The target was a plasmid stabilization protein from Hyphomicrobiales.

Target sequence: MAAVVYSKRARADMLDLWLWIAEKNGPPIADTVIDRIEQRISSLERHPQMGPKRPDIARGARILVIERWLVLYTCDSDDVRIVRVIDGASDLRDIGWEE

Starting nanobody, numbered sequentially: QVQLVESGGGLVQPGGSLRLSCAASGIILRFSDAGWYRQAPGKQRELVARSTSGGSTEYADSVKGRFTISRDNDKSTVYLQMNSLKPEDTAVYYCNIEYVLGGSGEYEESWGQGTQVTVSS

The two are predicted to dock like this:
């Protein structure tokens, strides 16, 4: 099984999402939504290549669609690195990679 | 404001146990890396145990098998269970939290004031 690690920017994305949901719906709902996203991301442990390649974004980039969110990640050897977790309406050309 | 408050230290006999707590306010622990460090008089501060937000743990060789780091994200609290304590475990124990700033993704670091652990007869 592959190891899944989050980049510092992806952790910030998850925090920002949690805060946004918690402001609107309260912390328990925010926890539930983030749990759901993390559970889907954890499937990359068994299936690291399930997201389609997106070389137009960056070399080695892959994308996993989770509900309304996009997970940008790379897969190399036994490492899955989550680079971004963003709104599905985002312009991918404007996304900072590896920050 | 980020504040870290350690508690649970004290005087204990060799072979005894203590549980340290670090209550973290002003951060969302769920997204933070946390650790315990210790410093004995005249020595440099050293890592004791570390827990990442992703669930990985790391221990100093001198405490493996005796100490366990854990966290309760709902209570925003990090714990260090210390069993089979030895005189060489005597030190001030400090909680350390590395948390992510929203938007930027930069890490910031915060330290508690420390709690004294003394192991002696």
């Amino acid at each position: 099984m592959a190891a899944v690690v989050y980049s510092k920017r992806a952790r910030a994305d998850m925090l920002d999402l949690w805060l946004w949901i918690a402001e609107k719906n309260g912390p328990p709902i925010a926890d539930t939504v983030i749990d759901r996203i993390e559970q889907r991301i954890s499937s990359l442990e068994r299936h690291p290549q399930m997201g389609p390649k997106r070389p137009d974004i960056a070399r080695g980039a892959r994308i996993l669609v989770i509900e309304r969110w996009l997970v940008l990640y790379t897969c190399d050897s036994d490492d899955v690195r989550i680079v971004r977790v963003i709104d599905g309406a985002s312009d991918l050309r404007d996304i900072g990679w590896e920050e | 404001q980020v504040q870290l408050v350690e508690s649970g230290g004290g005087l204990v006999q060799p072979g005894g146990s203590l549980r340290l707590s670090c209550a973290a306010s002003g951060i969302i622990l769920r997204f933070s890396d946390a650790g315990w460090y210790r410093q004995a008089p005249g020595k440099q501060r050293e890592l004791v145990a570390r827990s990442t937000s992703g669930g990985s743990t790391e221990y100093a060789d001198s405490v493996k098998g005796r100490f366990t780091i854990s966290r309760d994200n709902d209570k925003s609290t990090v714990y260090l269970q210390m069993n089979s304590l030895k005189p060489e475990d005597t030190a001030v124990y400090y909680c350390n939290i590395e948390y992510v700033l929203g938007g930027s993704g930069e890490y910031e670091e915060s330290w508690g004031q420390g709690t004294q652990v003394t192991v002696s007869s």

All structures and outcomes here were predicted by a model, and none was tested experimentally.

The first variant was S104T/E106L in the binder's CDR3, where S104 grazed target R9 and E106 grazed target K8. It ranked worse than the starting design, which remained the baseline. Neither new residue kept a steady contact, but such marginal losses did not clearly explain the result.

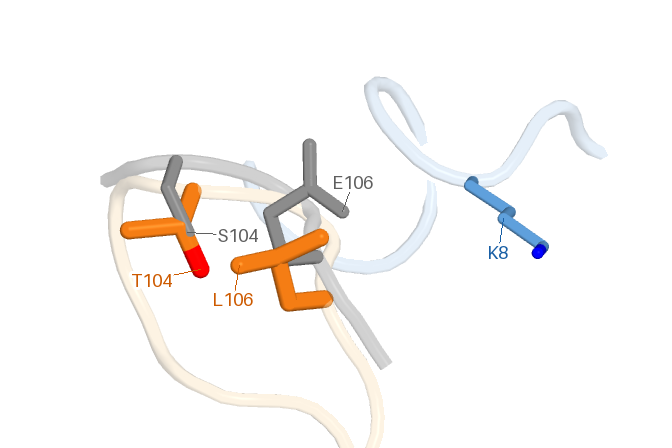
S104T/E106L near target K8, with old side chains in gray, new ones in orange and target residues in blue. These views use one predicted model apiece and draw its polar contacts as dashes; the text counts only contacts that most of the models share.

I28T/G105L/E109Y changed a CDR1 isoleucine resting on target L15 and W18, a CDR3 glycine brushing target K8 and A12, and a CDR3 glutamate with no steady contact. The variant was far less likely to bind, by the model. No reliable pose emerged, leaving the three effects unresolved.

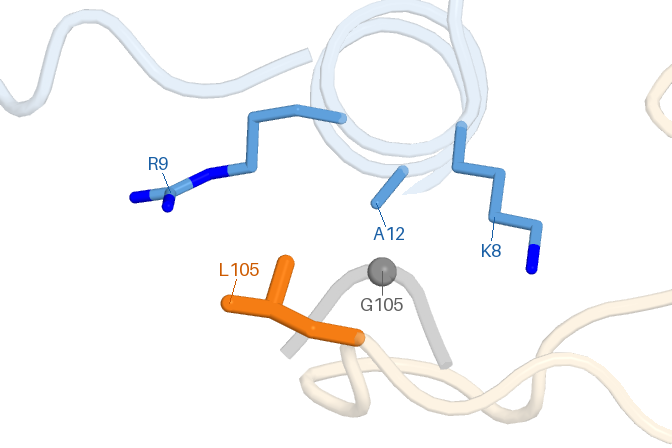
G105L from the triple substitution, beside target K8, R9 and A12.

G105L alone replaced the glycine near target K8 and A12. It was predicted to be harmful, and the binder could not be placed with confidence. The loop may have needed the flexibility or small size of glycine.

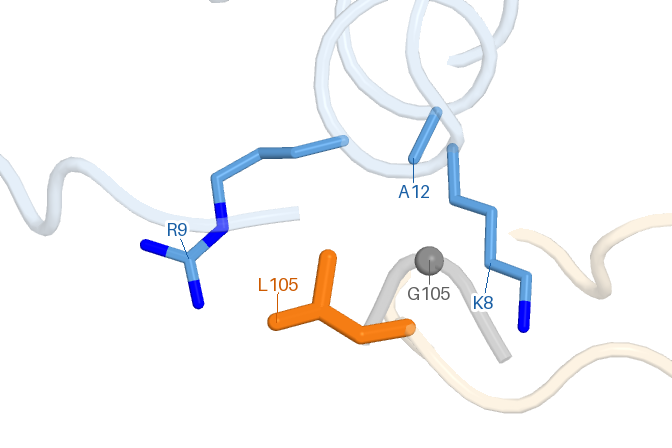
G105L beside target K8, R9 and A12.

Y107W enlarged a CDR3 aromatic residue that lay against target R11 and hydrogen-bonded to it. This variant ranked better and became the baseline. The tryptophan packed against target K8 and R11 and hydrogen-bonded to the K8 backbone. Lysine and arginine have long hydrocarbon stems, which the broader indole ring probably covered more fully.

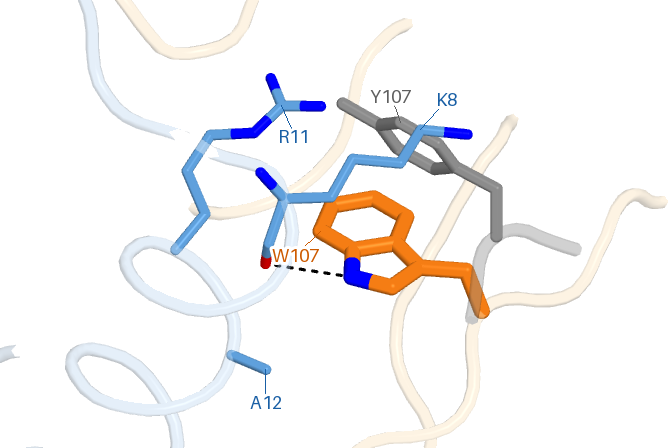
Y107W with target K8, R11 and A12.

R30H replaced a CDR1 arginine that formed salt bridges with target D31, D35 and E38 and leaned on target I34. The variant was expected to be a weaker binder. Histidine reached only E38, through packing and a hydrogen bond. Being shorter and mostly uncharged, it probably suited this acidic cluster poorly, even though binder D74 no longer sat near the like charge of target D31.

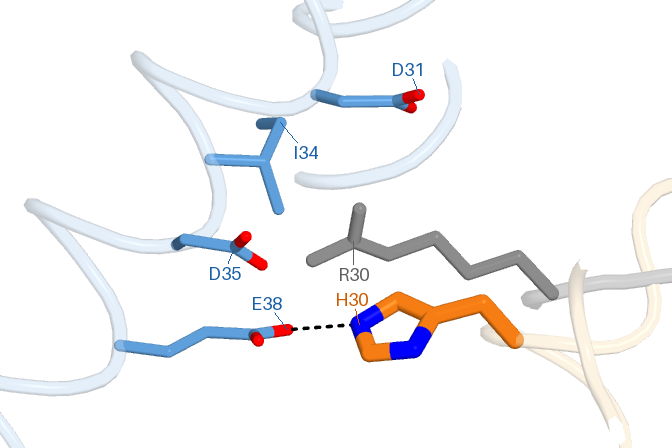
R30H with target D31, I34, D35 and E38.

I28T by itself altered the side chain lying on target L15 and W18. It ranked far worse than the baseline. Threonine kept the L15 contact but lost W18, suggesting that this hydrophobic patch needed a larger, nonpolar partner.

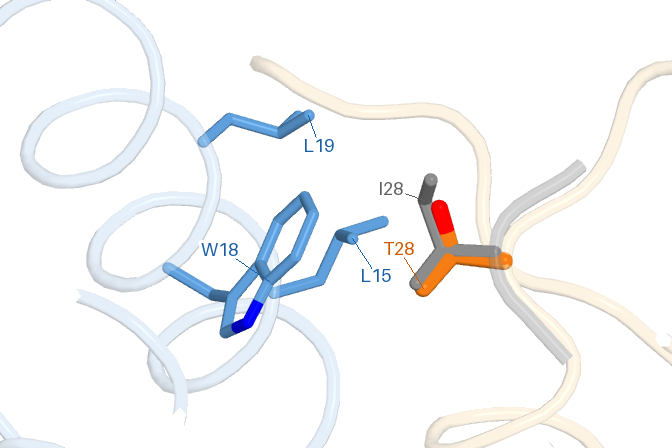
I28T with target L15, W18 and L19.

F31Y added a hydroxyl to the CDR1 ring nestled among target M14, L15, W18 and I34. By the model, binding became far less likely, and no dependable pose was found. The pocket probably offered the hydroxyl neither room nor a hydrogen-bonding partner.

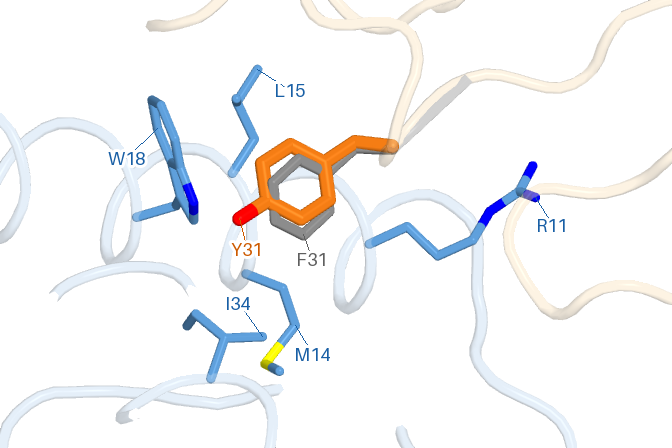
F31Y laid onto the baseline pose, among target R11, M14, L15, W18 and I34.

R30H/S53D/L101F spanned all three binder loops: R30 engaged the target's acidic cluster, S53 in CDR2 hydrogen-bonded to target R11, and L101 skimmed target L15. The combination was predicted to be very harmful and gave no trustworthy pose. R30H had already ranked worse alone and probably contributed, but the roles of the other two were unknown.

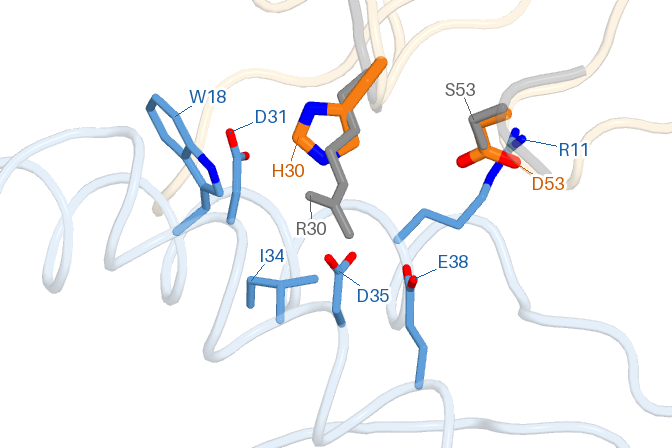
R30H and S53D laid onto the baseline pose, with target R11, W18, D31, I34, D35 and E38.

G54S/G102P replaced a CDR2 glycine with no steady contact and a CDR3 glycine lightly touching target L15, D16 and L19. The variant was expected to be a stronger binder, and both substitutions were carried forward. P102 settled against L19, while S54 made no lasting contact. Proline may have added nonpolar surface and stiffened the loop, although it was not tested alone.

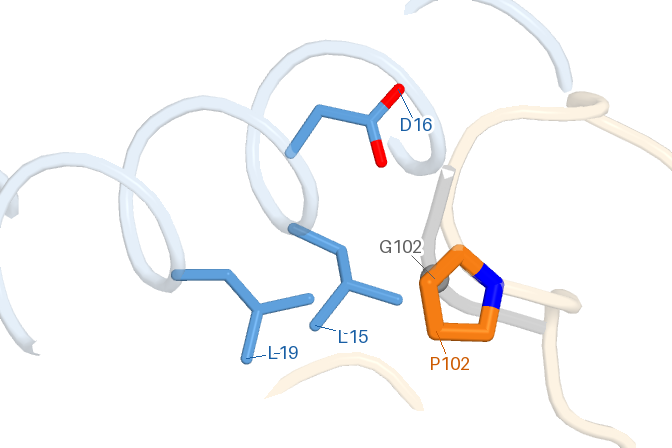
G102P with target L15, D16 and L19.

R30S/V100K exchanged the arginine at the target's acidic cluster and a CDR3 valine seated on target A12 and L15. It ranked far worse, and the model found no convincing complex. Removing salt bridges and placing a long, charged side chain on a nonpolar site were both plausible causes.

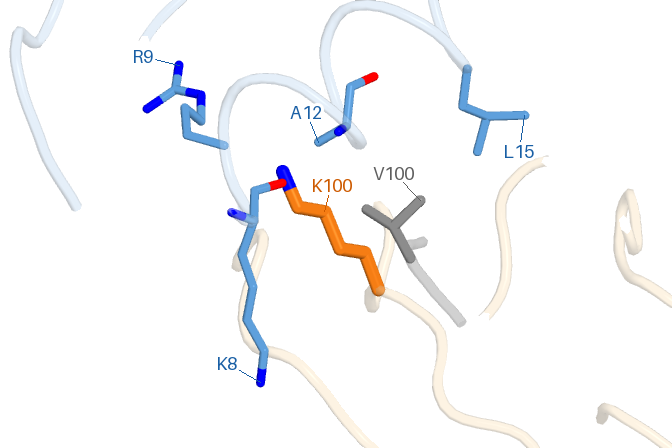
V100K laid onto the baseline pose, near target K8, R9, A12 and L15.

V100L lengthened the side chain on target A12 and L15 while keeping it hydrophobic. A much weaker binder was predicted. Leucine lay against target R11 instead, and binder W107 lost its hydrogen bond to the target K8 backbone. The extra length probably did not fit and displaced the loop.

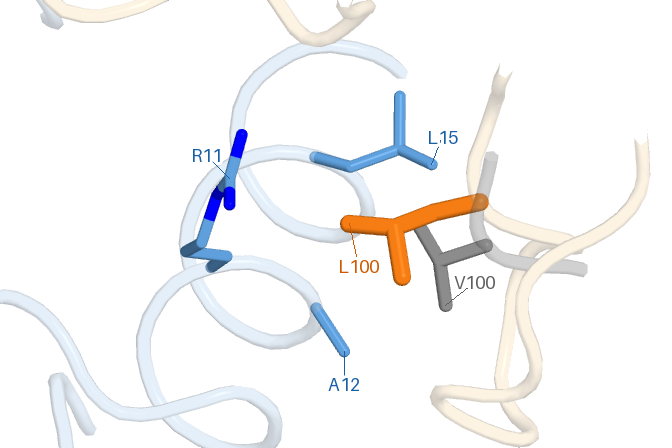
V100L with target R11, A12 and L15.

W107Y restored tyrosine where tryptophan covered target K8 and R11 and bonded to the K8 backbone. The reversion ranked worse. Tyrosine retained only packing against K8, while target L15 traded its contact with binder V100 for one with P102. This again suggested that the larger ring fitted better.

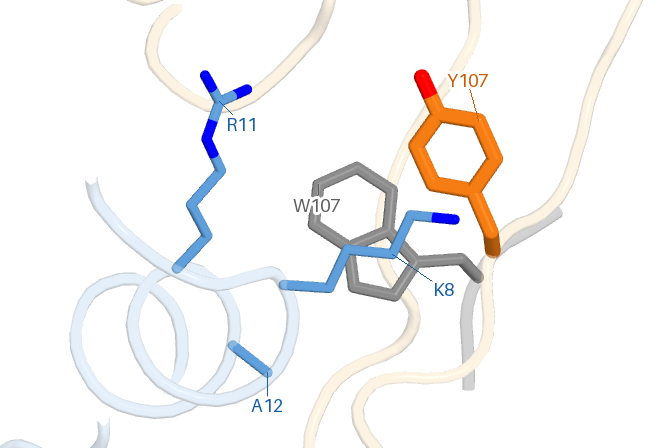
W107Y with target K8, R11 and A12.

W107S put a small polar residue in place of the same ring over target K8 and R11. It was predicted to be harmful. Serine touched and hydrogen-bonded to K8 but left R11. Binder E98 gained a salt bridge with K8, and binder V100 gave up target L15 for K8 and R11. These rearrangements apparently did not make up for the indole.

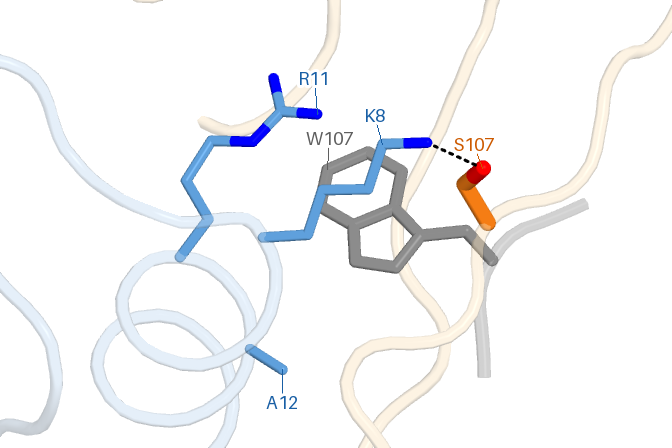
W107S with target K8, R11 and A12.

I28T/D33S/W107Y altered the isoleucine on target L15 and W18, a CDR1 aspartate salt-bridged to target R11, and the tryptophan on target K8 and R11. The model rated this variant far less likely to bind. T28 kept only W18, S33 had no steady partner, and Y107 kept only R11. CDR3 gained other contacts with R11 and L15, but V100 left target A12 and G103 lost its backbone hydrogen bond to target D16. I28T and W107Y, each unfavorable alone, probably both contributed.

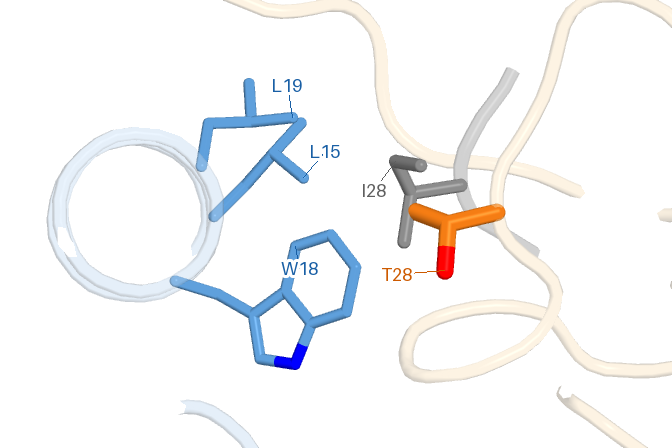
I28T from I28T/D33S/W107Y, with target L15, W18 and L19.

I28T/D33S retained W107 while changing the residues that packed against target L15 and W18 and paired with target R11. It ranked far worse and yielded no reliable pose. I28T could have accounted for this by itself, so the effect of D33S remained uncertain.

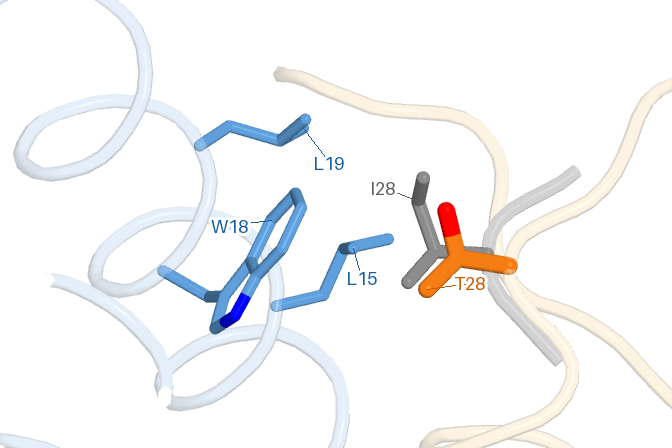
I28T from I28T/D33S, with target L15, W18 and L19.

S32A/D33N/V100P changed a CDR1 serine without steady contacts, the aspartate paired with target R11, and the valine on target A12 and L15. The set was predicted to be helpful and became the baseline. P100 kept both of valine's contacts, whereas A32 and N33 made no steady ones. Target R11 lost its salt bridge but now packed against binder F31 and hydrogen-bonded to the backbone of binder R30, despite the two arginines' like charges. Compact proline may have stiffened CDR3, and neutralizing D33 may have freed R11, but no single substitution could be credited.

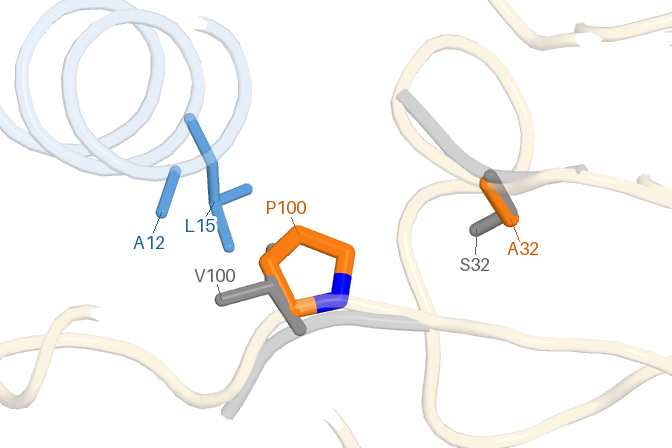
V100P and S32A, with target A12 and L15.

S54R/P102G/G105L replaced a serine grazing target Y6 and R11, the proline on target L15 and L19, and a glycine brushing target R9 and A12. The variant was expected to be a much weaker binder. R54 packed against Y6, L105 against R9 and binder Y99 against L15, but G102 only skimmed target D16, and binder R30 and F31 lost target R11. Removing the proline's packing and adding G105L, unfavorable earlier, may have outweighed the new contacts.

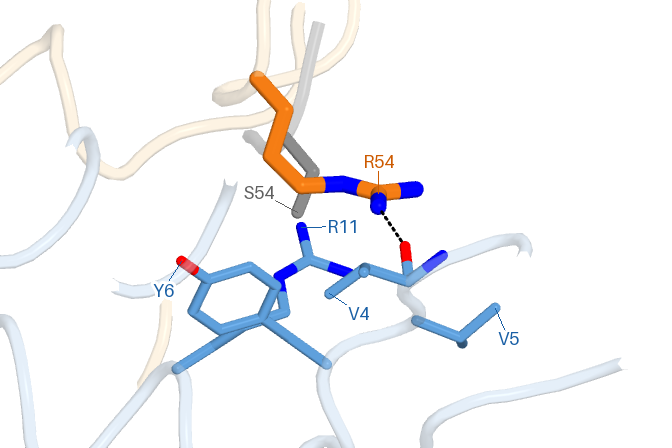
S54R with target V4, V5, Y6 and R11.

S54G reverted the serine lying loosely by target Y6 and R11. It ranked about the same, and the baseline kept S54. Glycine still brushed R11, while binder R30 and F31 lost their contacts with it at no evident cost. Those contacts therefore seemed dispensable, and proline seemed the likelier source of the gain from G54S/G102P.

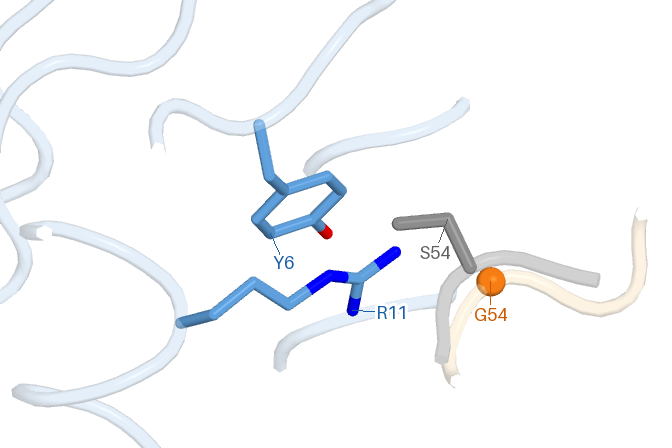
S54G with target Y6 and R11.

P100I placed a larger, branched side chain where proline rested on target A12 and L15. It was predicted to be very harmful. Isoleucine kept both contacts and added target R11, which parted from binder R30 and F31. Since the same parting had been tolerated with S54G, contacts alone did not explain the drop. As with leucine, excess bulk was a likely cause.

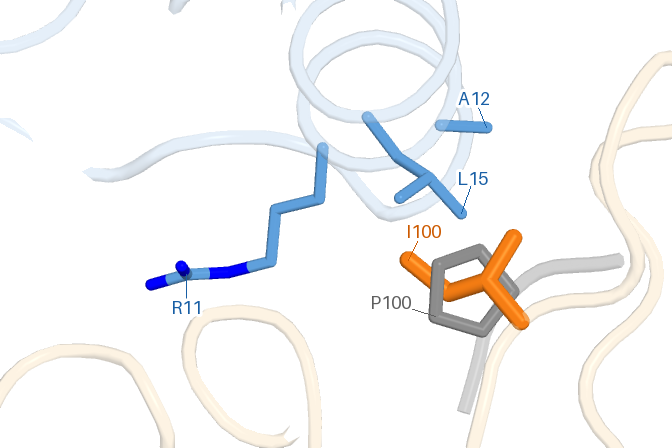
P100I with target R11, A12 and L15.

The best design overall carried S32A/D33N/G54S/V100P/G102P/Y107W. It ranked far better than the start, and its interface was confidently predicted.

Final sequence: QVQLVESGGGLVQPGGSLRLSCAASGIILRFANAGWYRQAPGKQRELVARSTSSGSTEYADSVKGRFTISRDNDKSTVYLQMNSLKPEDTAVYYCNIEYPLPGSGEWEESWGQGTQVTVSS

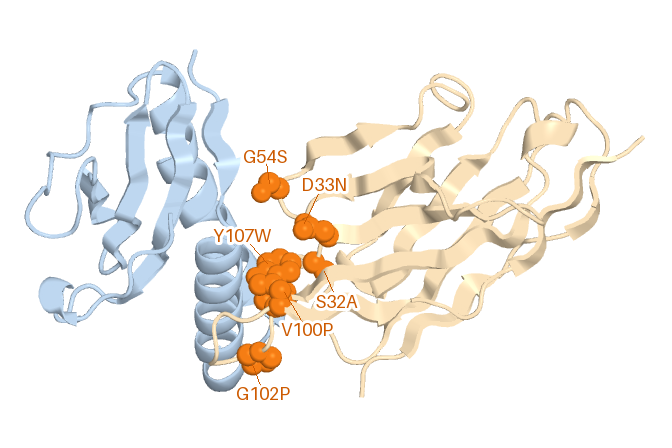
The final complex, with the target in pale blue, the binder in pale orange and side chains differing from the start as orange spheres.

Overall, the predictions favored a binder that gripped the target's helices mainly through CDR1 and CDR3. In CDR1, they favored nonpolar I28 on target L15 and W18, the plain aromatic ring of F31 among target M14, L15, W18 and I34, and long, positive R30 at target D31, D35 and E38. In CDR3, they favored a compact nonpolar residue at position 100, proline or valine, over target A12 and L15, and the broad ring of W107 across target K8 and R11. P102 on target L15 and L19 probably helped too. Polar contacts from binder S53, E98 and the G103 backbone to target R11, K8 and D16, respectively, completed the modelled interface, though none was tested alone. The predictions argued against hydroxyl groups at binder positions 28 and 31, loss of the arginine at 30, anything bulkier than valine at 100, leucine in place of G105, and smaller side chains at 107.